Design review of a minibinder against a methyltransferase DNA binding domain

The binder covers a small surface on the target, made of one face of a helix and the loop that follows it. The helix presents two leucines next to a group of positively charged side chains, while the loop offers glycines and nonpolar residues. The target is a methylated-DNA-[protein]-cysteine S-methyltransferase DNA binding domain-containing protein from the Microgenomates group.

Target sequence: MQDQLKQRIIEIVKKIPAGKVATYGQIAEMVGIRDARMVARAISGNEDPEIPCHRLVKADGLLALNYSKGDWREDRKKLLLEGVGFLAERRVDLERSRCEY

Starting binder, 65 residues: SEEEEREKEIKELKEQIVDLIFKLGELKYDKKFIEIDNKYKGKPAYVKELKKYLKKLKKVYKKRQ

Modelled complex:
Amino acid sequence: MQDQLKQRIIEIVKKIPAGKVATYGQIAEMVGIRDARMVARAISGNEDPEIPCHRLVKADGLLALNYSKGDWREDRKKLLLEGVGFLAERRVDLERSRCEY
Amino acid sequence: SEEEEREKEIKELKEQIVDLIFKLGELKYDKKFIEIDNKYKGKPAYVKELKKYLKKLKKVYKKRQ
């Protein structure tokens, strides 16, 4: 993955405010790529606490399993503390909490 | 400062609430917590409402033991 593409993705993710989430597809569209899995790969294994990877969700609001230090339960805790609501145990209410671009 | 102590108190209350919500495991507790945030966050009654909800959740959890 090109370093420039990865940095663009990281910069967008850093700007997702607390209380909001974005889908991997939203980020992919913003950086001009068709494959949202490239967004997931760009942040995979991230250890920088300044990058709020817990604010990225899959399509339909599903929590990702592999982008935080813990499991999806840690992401759920962080999101709930930030005021993000849920429709199911692993599904964020995107209608209320999706970041708008 | 008073503002720092208030923010620390809010953080501690919310952490305790979220921990109990996870132990209880039902979405209705999440929804009530989010309703309290939506209605009271940034208002004088916020800490009071968080304390009231925490007390309720403690009672519910204790009854299940």

All structures and binding effects described here come from computation, not measurement.

Two binder helices meet the target. From the first, Lys14 hydrogen bonds to the backbone of target Leu81, Val18 rests on target Lys77, Leu80 and Leu81, and Phe22 lies across target Arg73, Arg76 and Lys77. From the second, Leu27 meets target Ala88, Asp30 forms a salt bridge with target Arg76, and Ile34 covers target Gly83 and Gly85. Binder Ile21, Asp30, Phe33 and Ile34 also gather around target Leu80. Each step makes one edit to the baseline, meaning the best binder so far.

The first step changes Lys31 to Gln in the second helix, and predicted affinity stays about level. The lysine has no lasting contact with the target, whereas the glutamine hydrogen bonds to the backbone of target Phe86. The new bond may only repay the cost of taking both partners away from water. The edit is not kept.

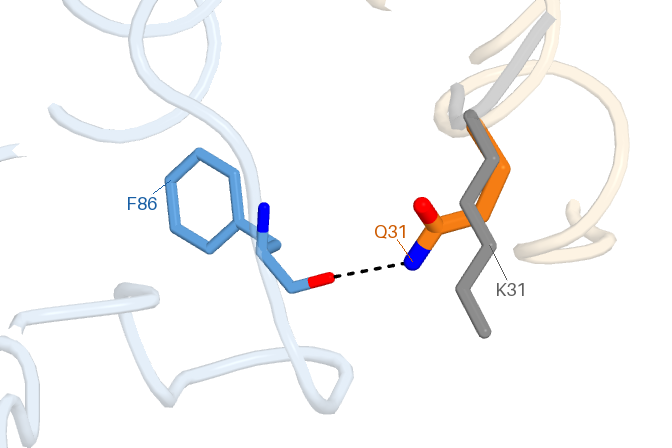
Binder Lys31 to Gln beside target Phe86, with the old side chain in gray, the new one in orange and target residues in blue. Each close-up shows one of several predicted models, with close polar atoms joined by dashes; the description keeps to bonds found in a majority of the models.

Changing Lys14 to Met in the first helix is predicted to weaken binding greatly. Lysine donates a hydrogen bond to the backbone of target Leu81, and with methionine the binder cannot be placed reliably on the target. Methionine has a similar reach but no donor in its side chain, which suggests that the lysine's charged tip matters. Lys14 stays.

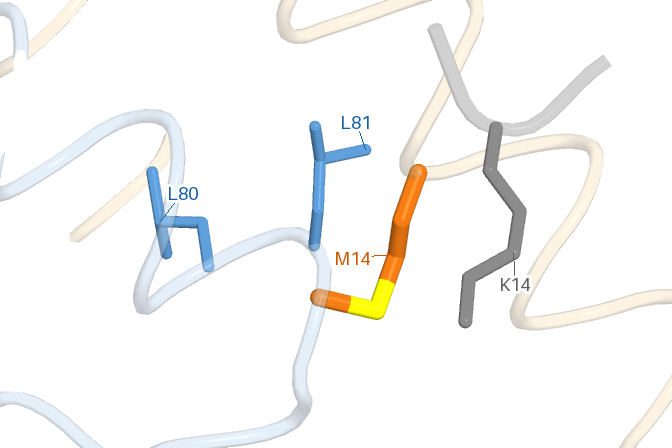
Binder Lys14 to Met, shown with target Leu80 and Leu81.

With Asp19 to Arg, also in the first helix, predicted affinity falls. The aspartate has no steady partner in this baseline and the variant's position is uncertain, so no lost contact explains the result. One possibility is that a positive charge sits poorly near target Lys77. The aspartate is retained.

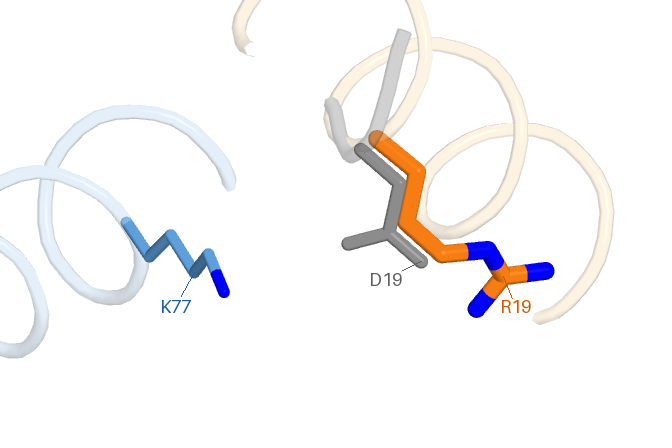
Binder Asp19 to Arg next to target Lys77.

The edit Leu27 to Val, in the second helix, is predicted to weaken binding. Leucine reaches Ala88 in the target's loop, while the valine variant yields no dependable model of the complex. Valine is still nonpolar, but it is shorter and less suited to a helix, and either difference could be responsible. The baseline stands.

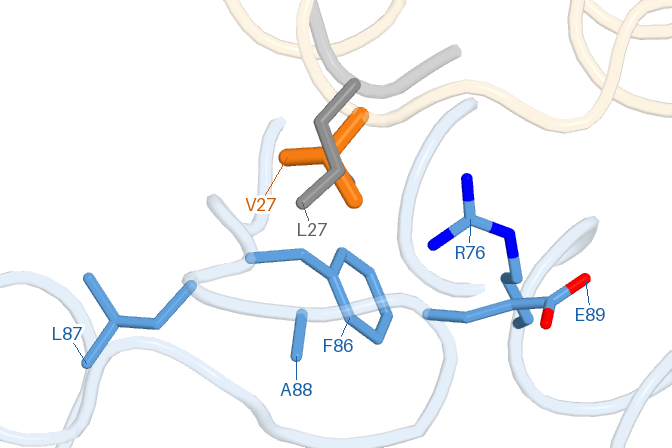
Binder Leu27 to Val among target Arg76, Phe86, Leu87, Ala88 and Glu89.

At the same position, Leu27 to Asn makes predicted affinity fall sharply. The nonpolar contact with target Ala88 gives way to a complex too uncertain to interpret. Since asparagine does worse than valine, a small polar amide probably gives up hydrophobic contact with the loop as well as reach. The edit is dropped.

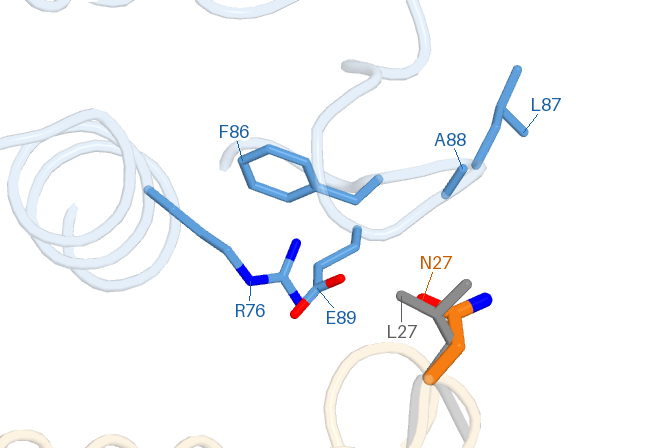
Binder Leu27 to Asn, laid onto the baseline's pose, with target Arg76, Phe86, Leu87, Ala88 and Glu89.

Next comes Phe22 to Gly in the first helix, which leaves predicted affinity about the same. The ring's contacts with target Arg73, Arg76 and Lys77 disappear, and glycine makes no steady ones of its own. Elsewhere, binder Leu27 picks up target Leu87 and binder Ile34 loses target Gly85. The ring seems to add little among these charged side chains, though the shifts elsewhere could mask a loss. The baseline is unchanged.

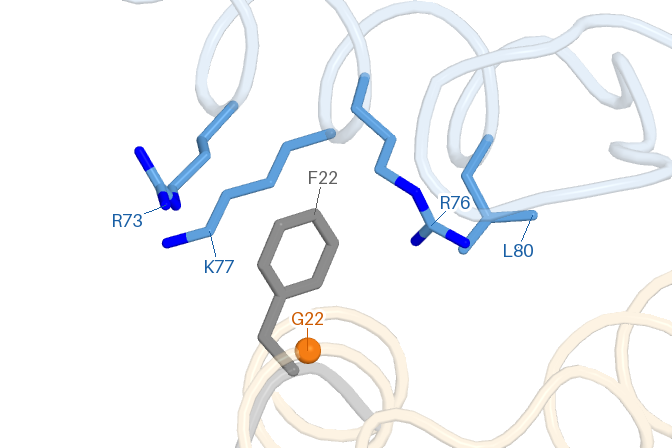
Binder Phe22 to Gly facing target Arg73, Arg76, Lys77 and Leu80.

Changing Asp19 to Asn has no clear effect on predicted affinity. The amide forms a hydrogen bond with target Lys77, where the aspartate holds no regular contact. Taken with the arginine result, this suggests that the position accepts a small neutral or acidic side chain more readily than a long positive one. Asp19 remains.

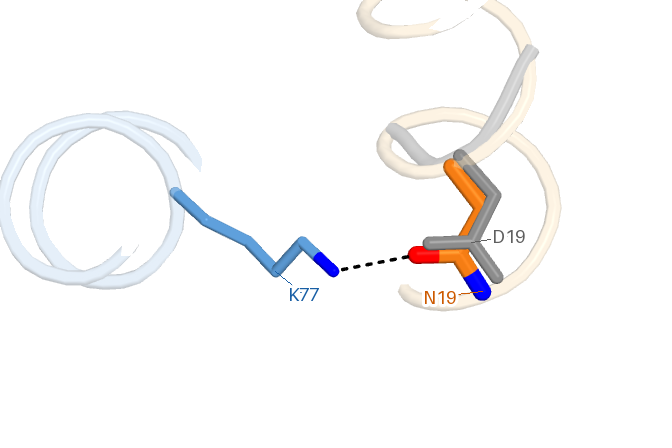
Binder Asp19 to Asn, with target Lys77 alongside.

The step from Val18 to Glu is predicted to weaken binding severely. Valine sits in the middle of the interface against target Lys77, Leu80 and Leu81, and the glutamate variant finds no convincing fit. Burying a carboxylate against two leucines likely costs more than attraction to the lysine could return. The valine is kept.

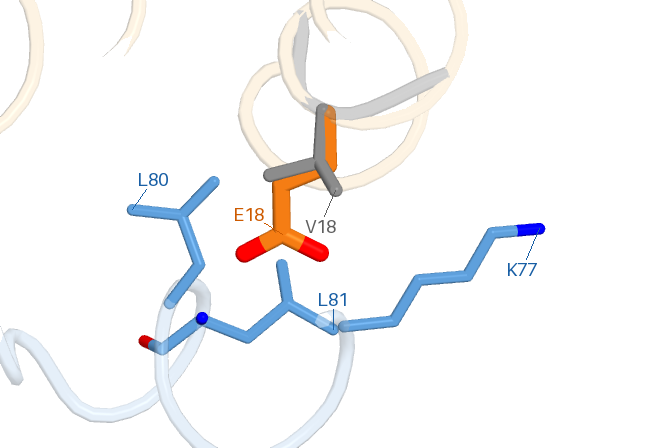
Binder Val18 to Glu, superimposed on the baseline's pose, with target Lys77, Leu80 and Leu81.

After the edit Leu27 to Arg, predicted affinity falls. The model is too unsure to say what replaces the leucine's contact with target Ala88. Arginine's long hydrocarbon stem may partly stand in for leucine, which would explain why it costs less than asparagine, but its charge could be unwelcome near target Arg76. Leu27 stays in the baseline.

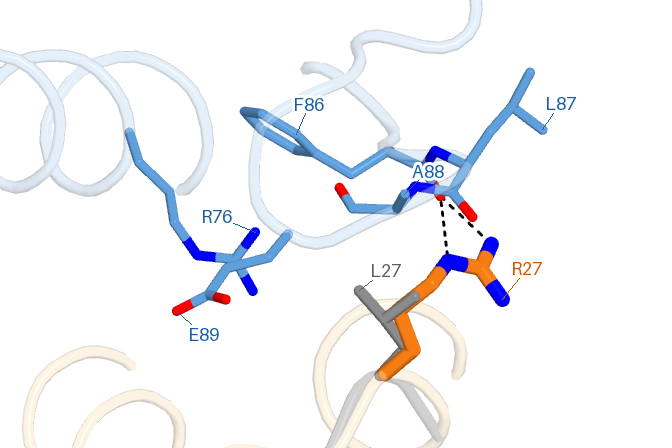
Binder Leu27 to Arg near target Arg76, Phe86, Leu87, Ala88 and Glu89.

Further along the second helix, Asp37 to Leu is predicted to strengthen binding greatly. The aspartate only grazes target Gly83, and the leucine lightly brushes both that residue and target Leu80. Such faint contacts do not account for so large a gain. Removing a charge from the rim of a nonpolar patch may help, as may leucine's stronger preference for a helix. This design becomes the baseline.

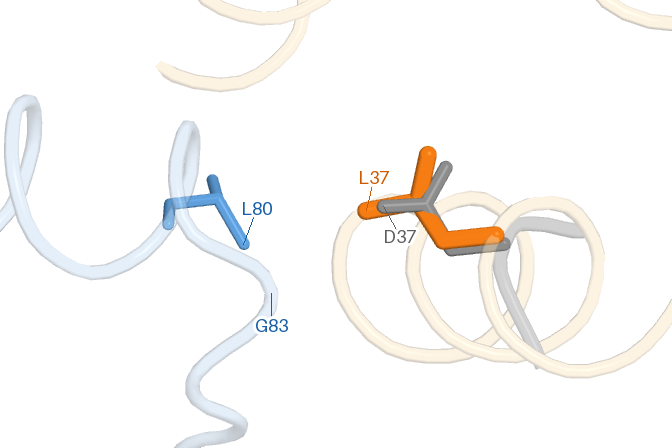
Binder Asp37 to Leu beside target Leu80 and Gly83.

On that baseline, Asp30 to Ala brings a steep fall in predicted affinity. The aspartate pairs with target Arg76 and leans on target Leu80, while the alanine variant has no trustworthy placement. Alanine suits a helix well, so the missing salt bridge is the likelier cause. The edit is discarded.

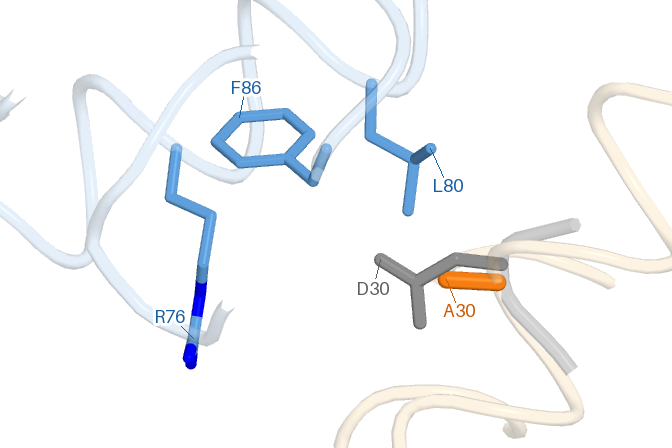
Binder Asp30 to Ala, shown with target Arg76, Leu80 and Phe86.

With Phe22 to Asp, predicted affinity holds roughly steady. Of the ring's partners, target Arg73, Arg76 and Lys77, the aspartate touches only Lys77, and it forms no salt bridge. A negative charge near these basic residues is apparently not enough for a gain, perhaps because the side chain is too short to pair well. The baseline does not change.

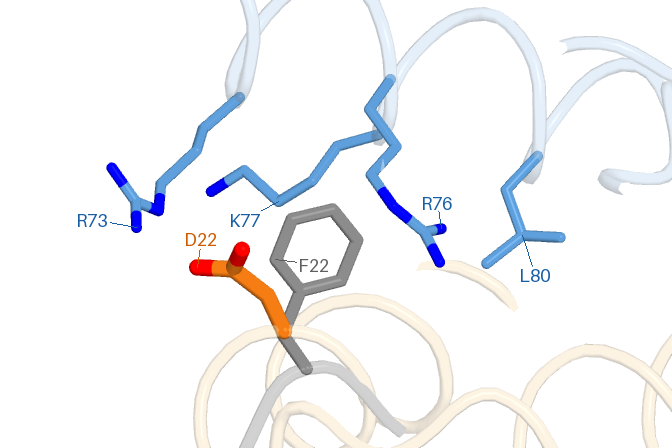
Binder Phe22 to Asp opposite target Arg73, Arg76, Lys77 and Leu80.

With Phe22 to Gln, predicted affinity rises. Glutamine gives up the ring's broad contact but still lies against target Lys77, and it adds a hydrogen bond to the backbone of target Arg73. Phenylalanine, glycine and aspartate all lack this bond, so an amide with enough reach is a plausible source of the gain. Gln22 joins Leu37 in the baseline.

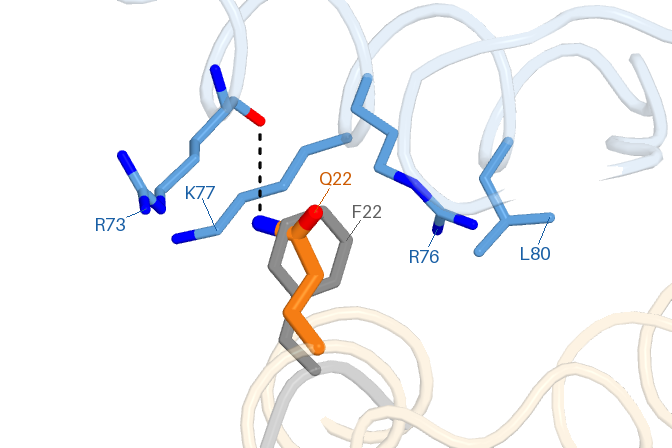
Binder Phe22 to Gln among target Arg73, Arg76, Lys77 and Leu80.

The edit Glu15 to Asn, in the first helix, makes little difference to predicted affinity. Glutamate touches target Leu81 in this baseline and asparagine does the same, while binder Ile34 slips off target Gly85. Neither the charge nor the full length of the glutamate appears necessary. The edit is not carried forward.

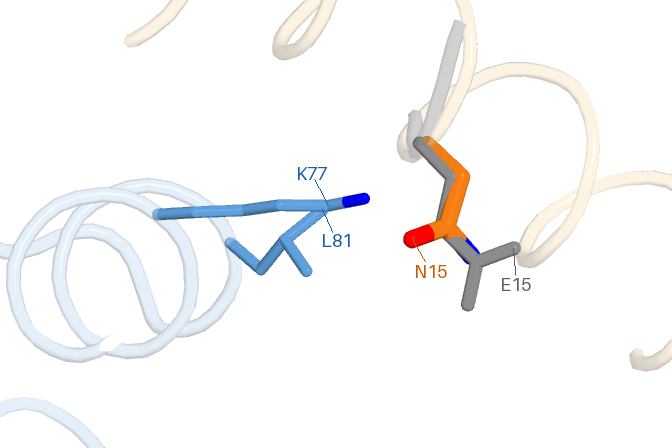
Binder Glu15 to Asn near target Lys77 and Leu81.

Changing Glu15 to Leu also leaves predicted affinity about where it is. The contact with target Leu81 persists, and binder Ile34 again loses target Gly85. Pairing two leucines brings no evident reward, possibly because this position is too exposed to bury much surface. Glu15 stays.

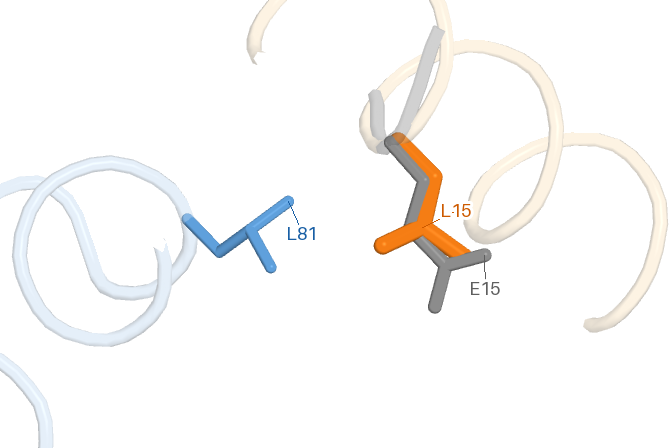
Binder Glu15 to Leu next to target Leu81.

For Val18 to Asp, predicted affinity falls a long way. Valine's fit against target Lys77, Leu80 and Leu81 gives way to a complex with no well-defined arrangement. This echoes the glutamate result and points to buried charge as the shared problem, with aspartate's poor fit to a helix perhaps adding to it. The baseline keeps its valine.

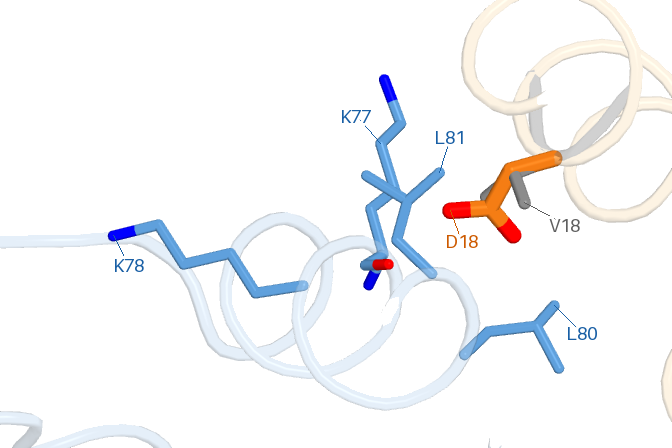
Binder Val18 to Asp, overlaid on the baseline's pose, with target Lys77, Lys78, Leu80 and Leu81.

Lengthening Asp30 to Glu is predicted to weaken binding. Both the salt bridge with target Arg76 and the contact with target Leu80 survive, but the binder's first helix loosens. Its Val18 loses target Lys77, its Ile21 loses target Leu80, and its Gln22 no longer bonds to the backbone of target Arg73. The extra methylene may force the binder to shift in order to keep the charges paired. Asp30 is retained.

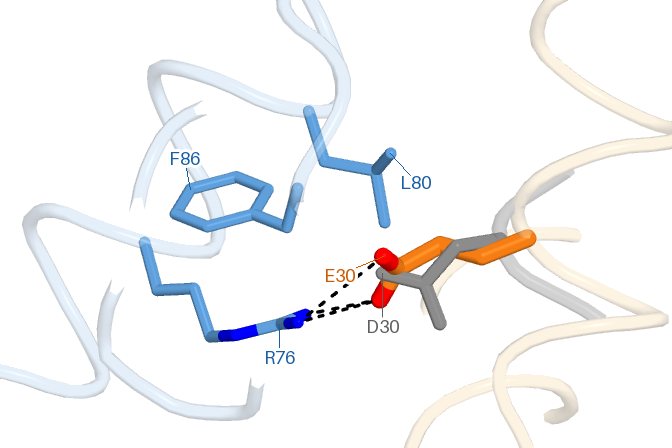
Binder Asp30 to Glu beside target Arg76, Leu80 and Phe86.

When the edit is Val18 to Thr, predicted affinity falls. Threonine has nearly the shape of valine and still meets target Lys77, Leu80 and Leu81, although binder Ile34 loses target Gly85. A hydroxyl in place of a methyl probably carries a milder form of the penalty that the acids pay at this nonpolar spot. The edit is set aside.

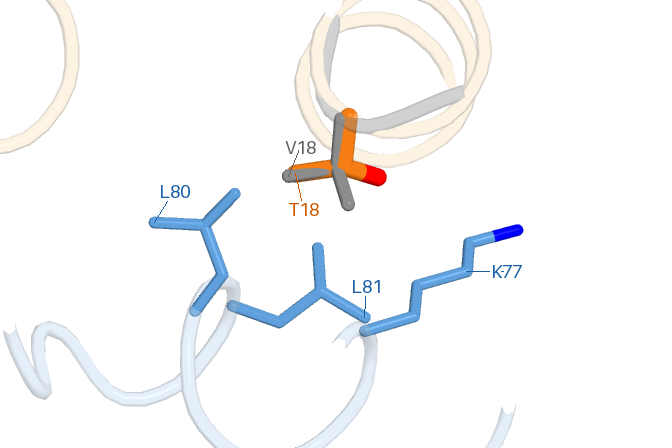
Binder Val18 to Thr against target Lys77, Leu80 and Leu81.

The best design overall carries Asp37 to Leu and Phe22 to Gln. Its predicted affinity is far above that of the starting binder, and its interface is modelled with confidence. In that model, binder Asp19 also forms a salt bridge with target Lys77.

Final sequence: SEEEEREKEIKELKEQIVDLIQKLGELKYDKKFIEILNKYKGKPAYVKELKKYLKKLKKVYKKRQ

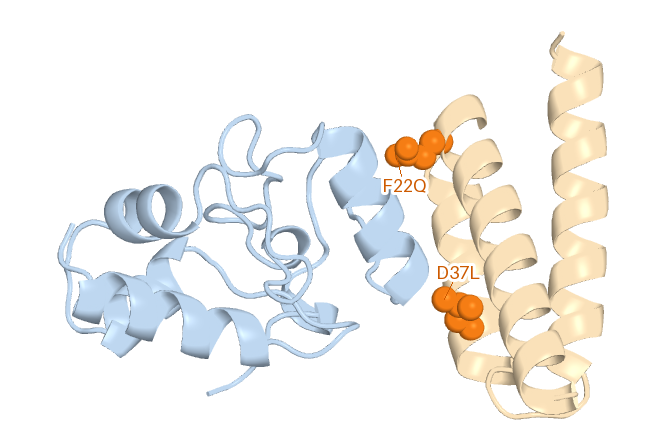
The whole final complex, with the target in pale blue, the binder in pale orange and the edited side chains, Gln22 and Leu37, as orange spheres.

For this target, the predictions favor a nonpolar cover over its Leu80 and Leu81 and the adjoining loop. Binder position 18 is best served by a compact hydrophobic side chain such as valine, and positions 27 and 37 by leucine. Binder Ile21, Phe33 and Ile34 complete the cover, although no edit tests them. Around it, the predictions favor polar side chains of suitable length: binder Lys14 for the backbone of target Leu81, binder Gln22 for the backbone of target Arg73, and the binder's short Asp30 for target Arg76. Binder positions 15 and 31 tolerate the replacements tried.

The binder edits to avoid, by the same predictions, are an acid or a hydroxyl at 18, a shorter, polar or charged side chain at 27, arginine at 19, loss of the donor at 14, and removal or lengthening of the acid at 30.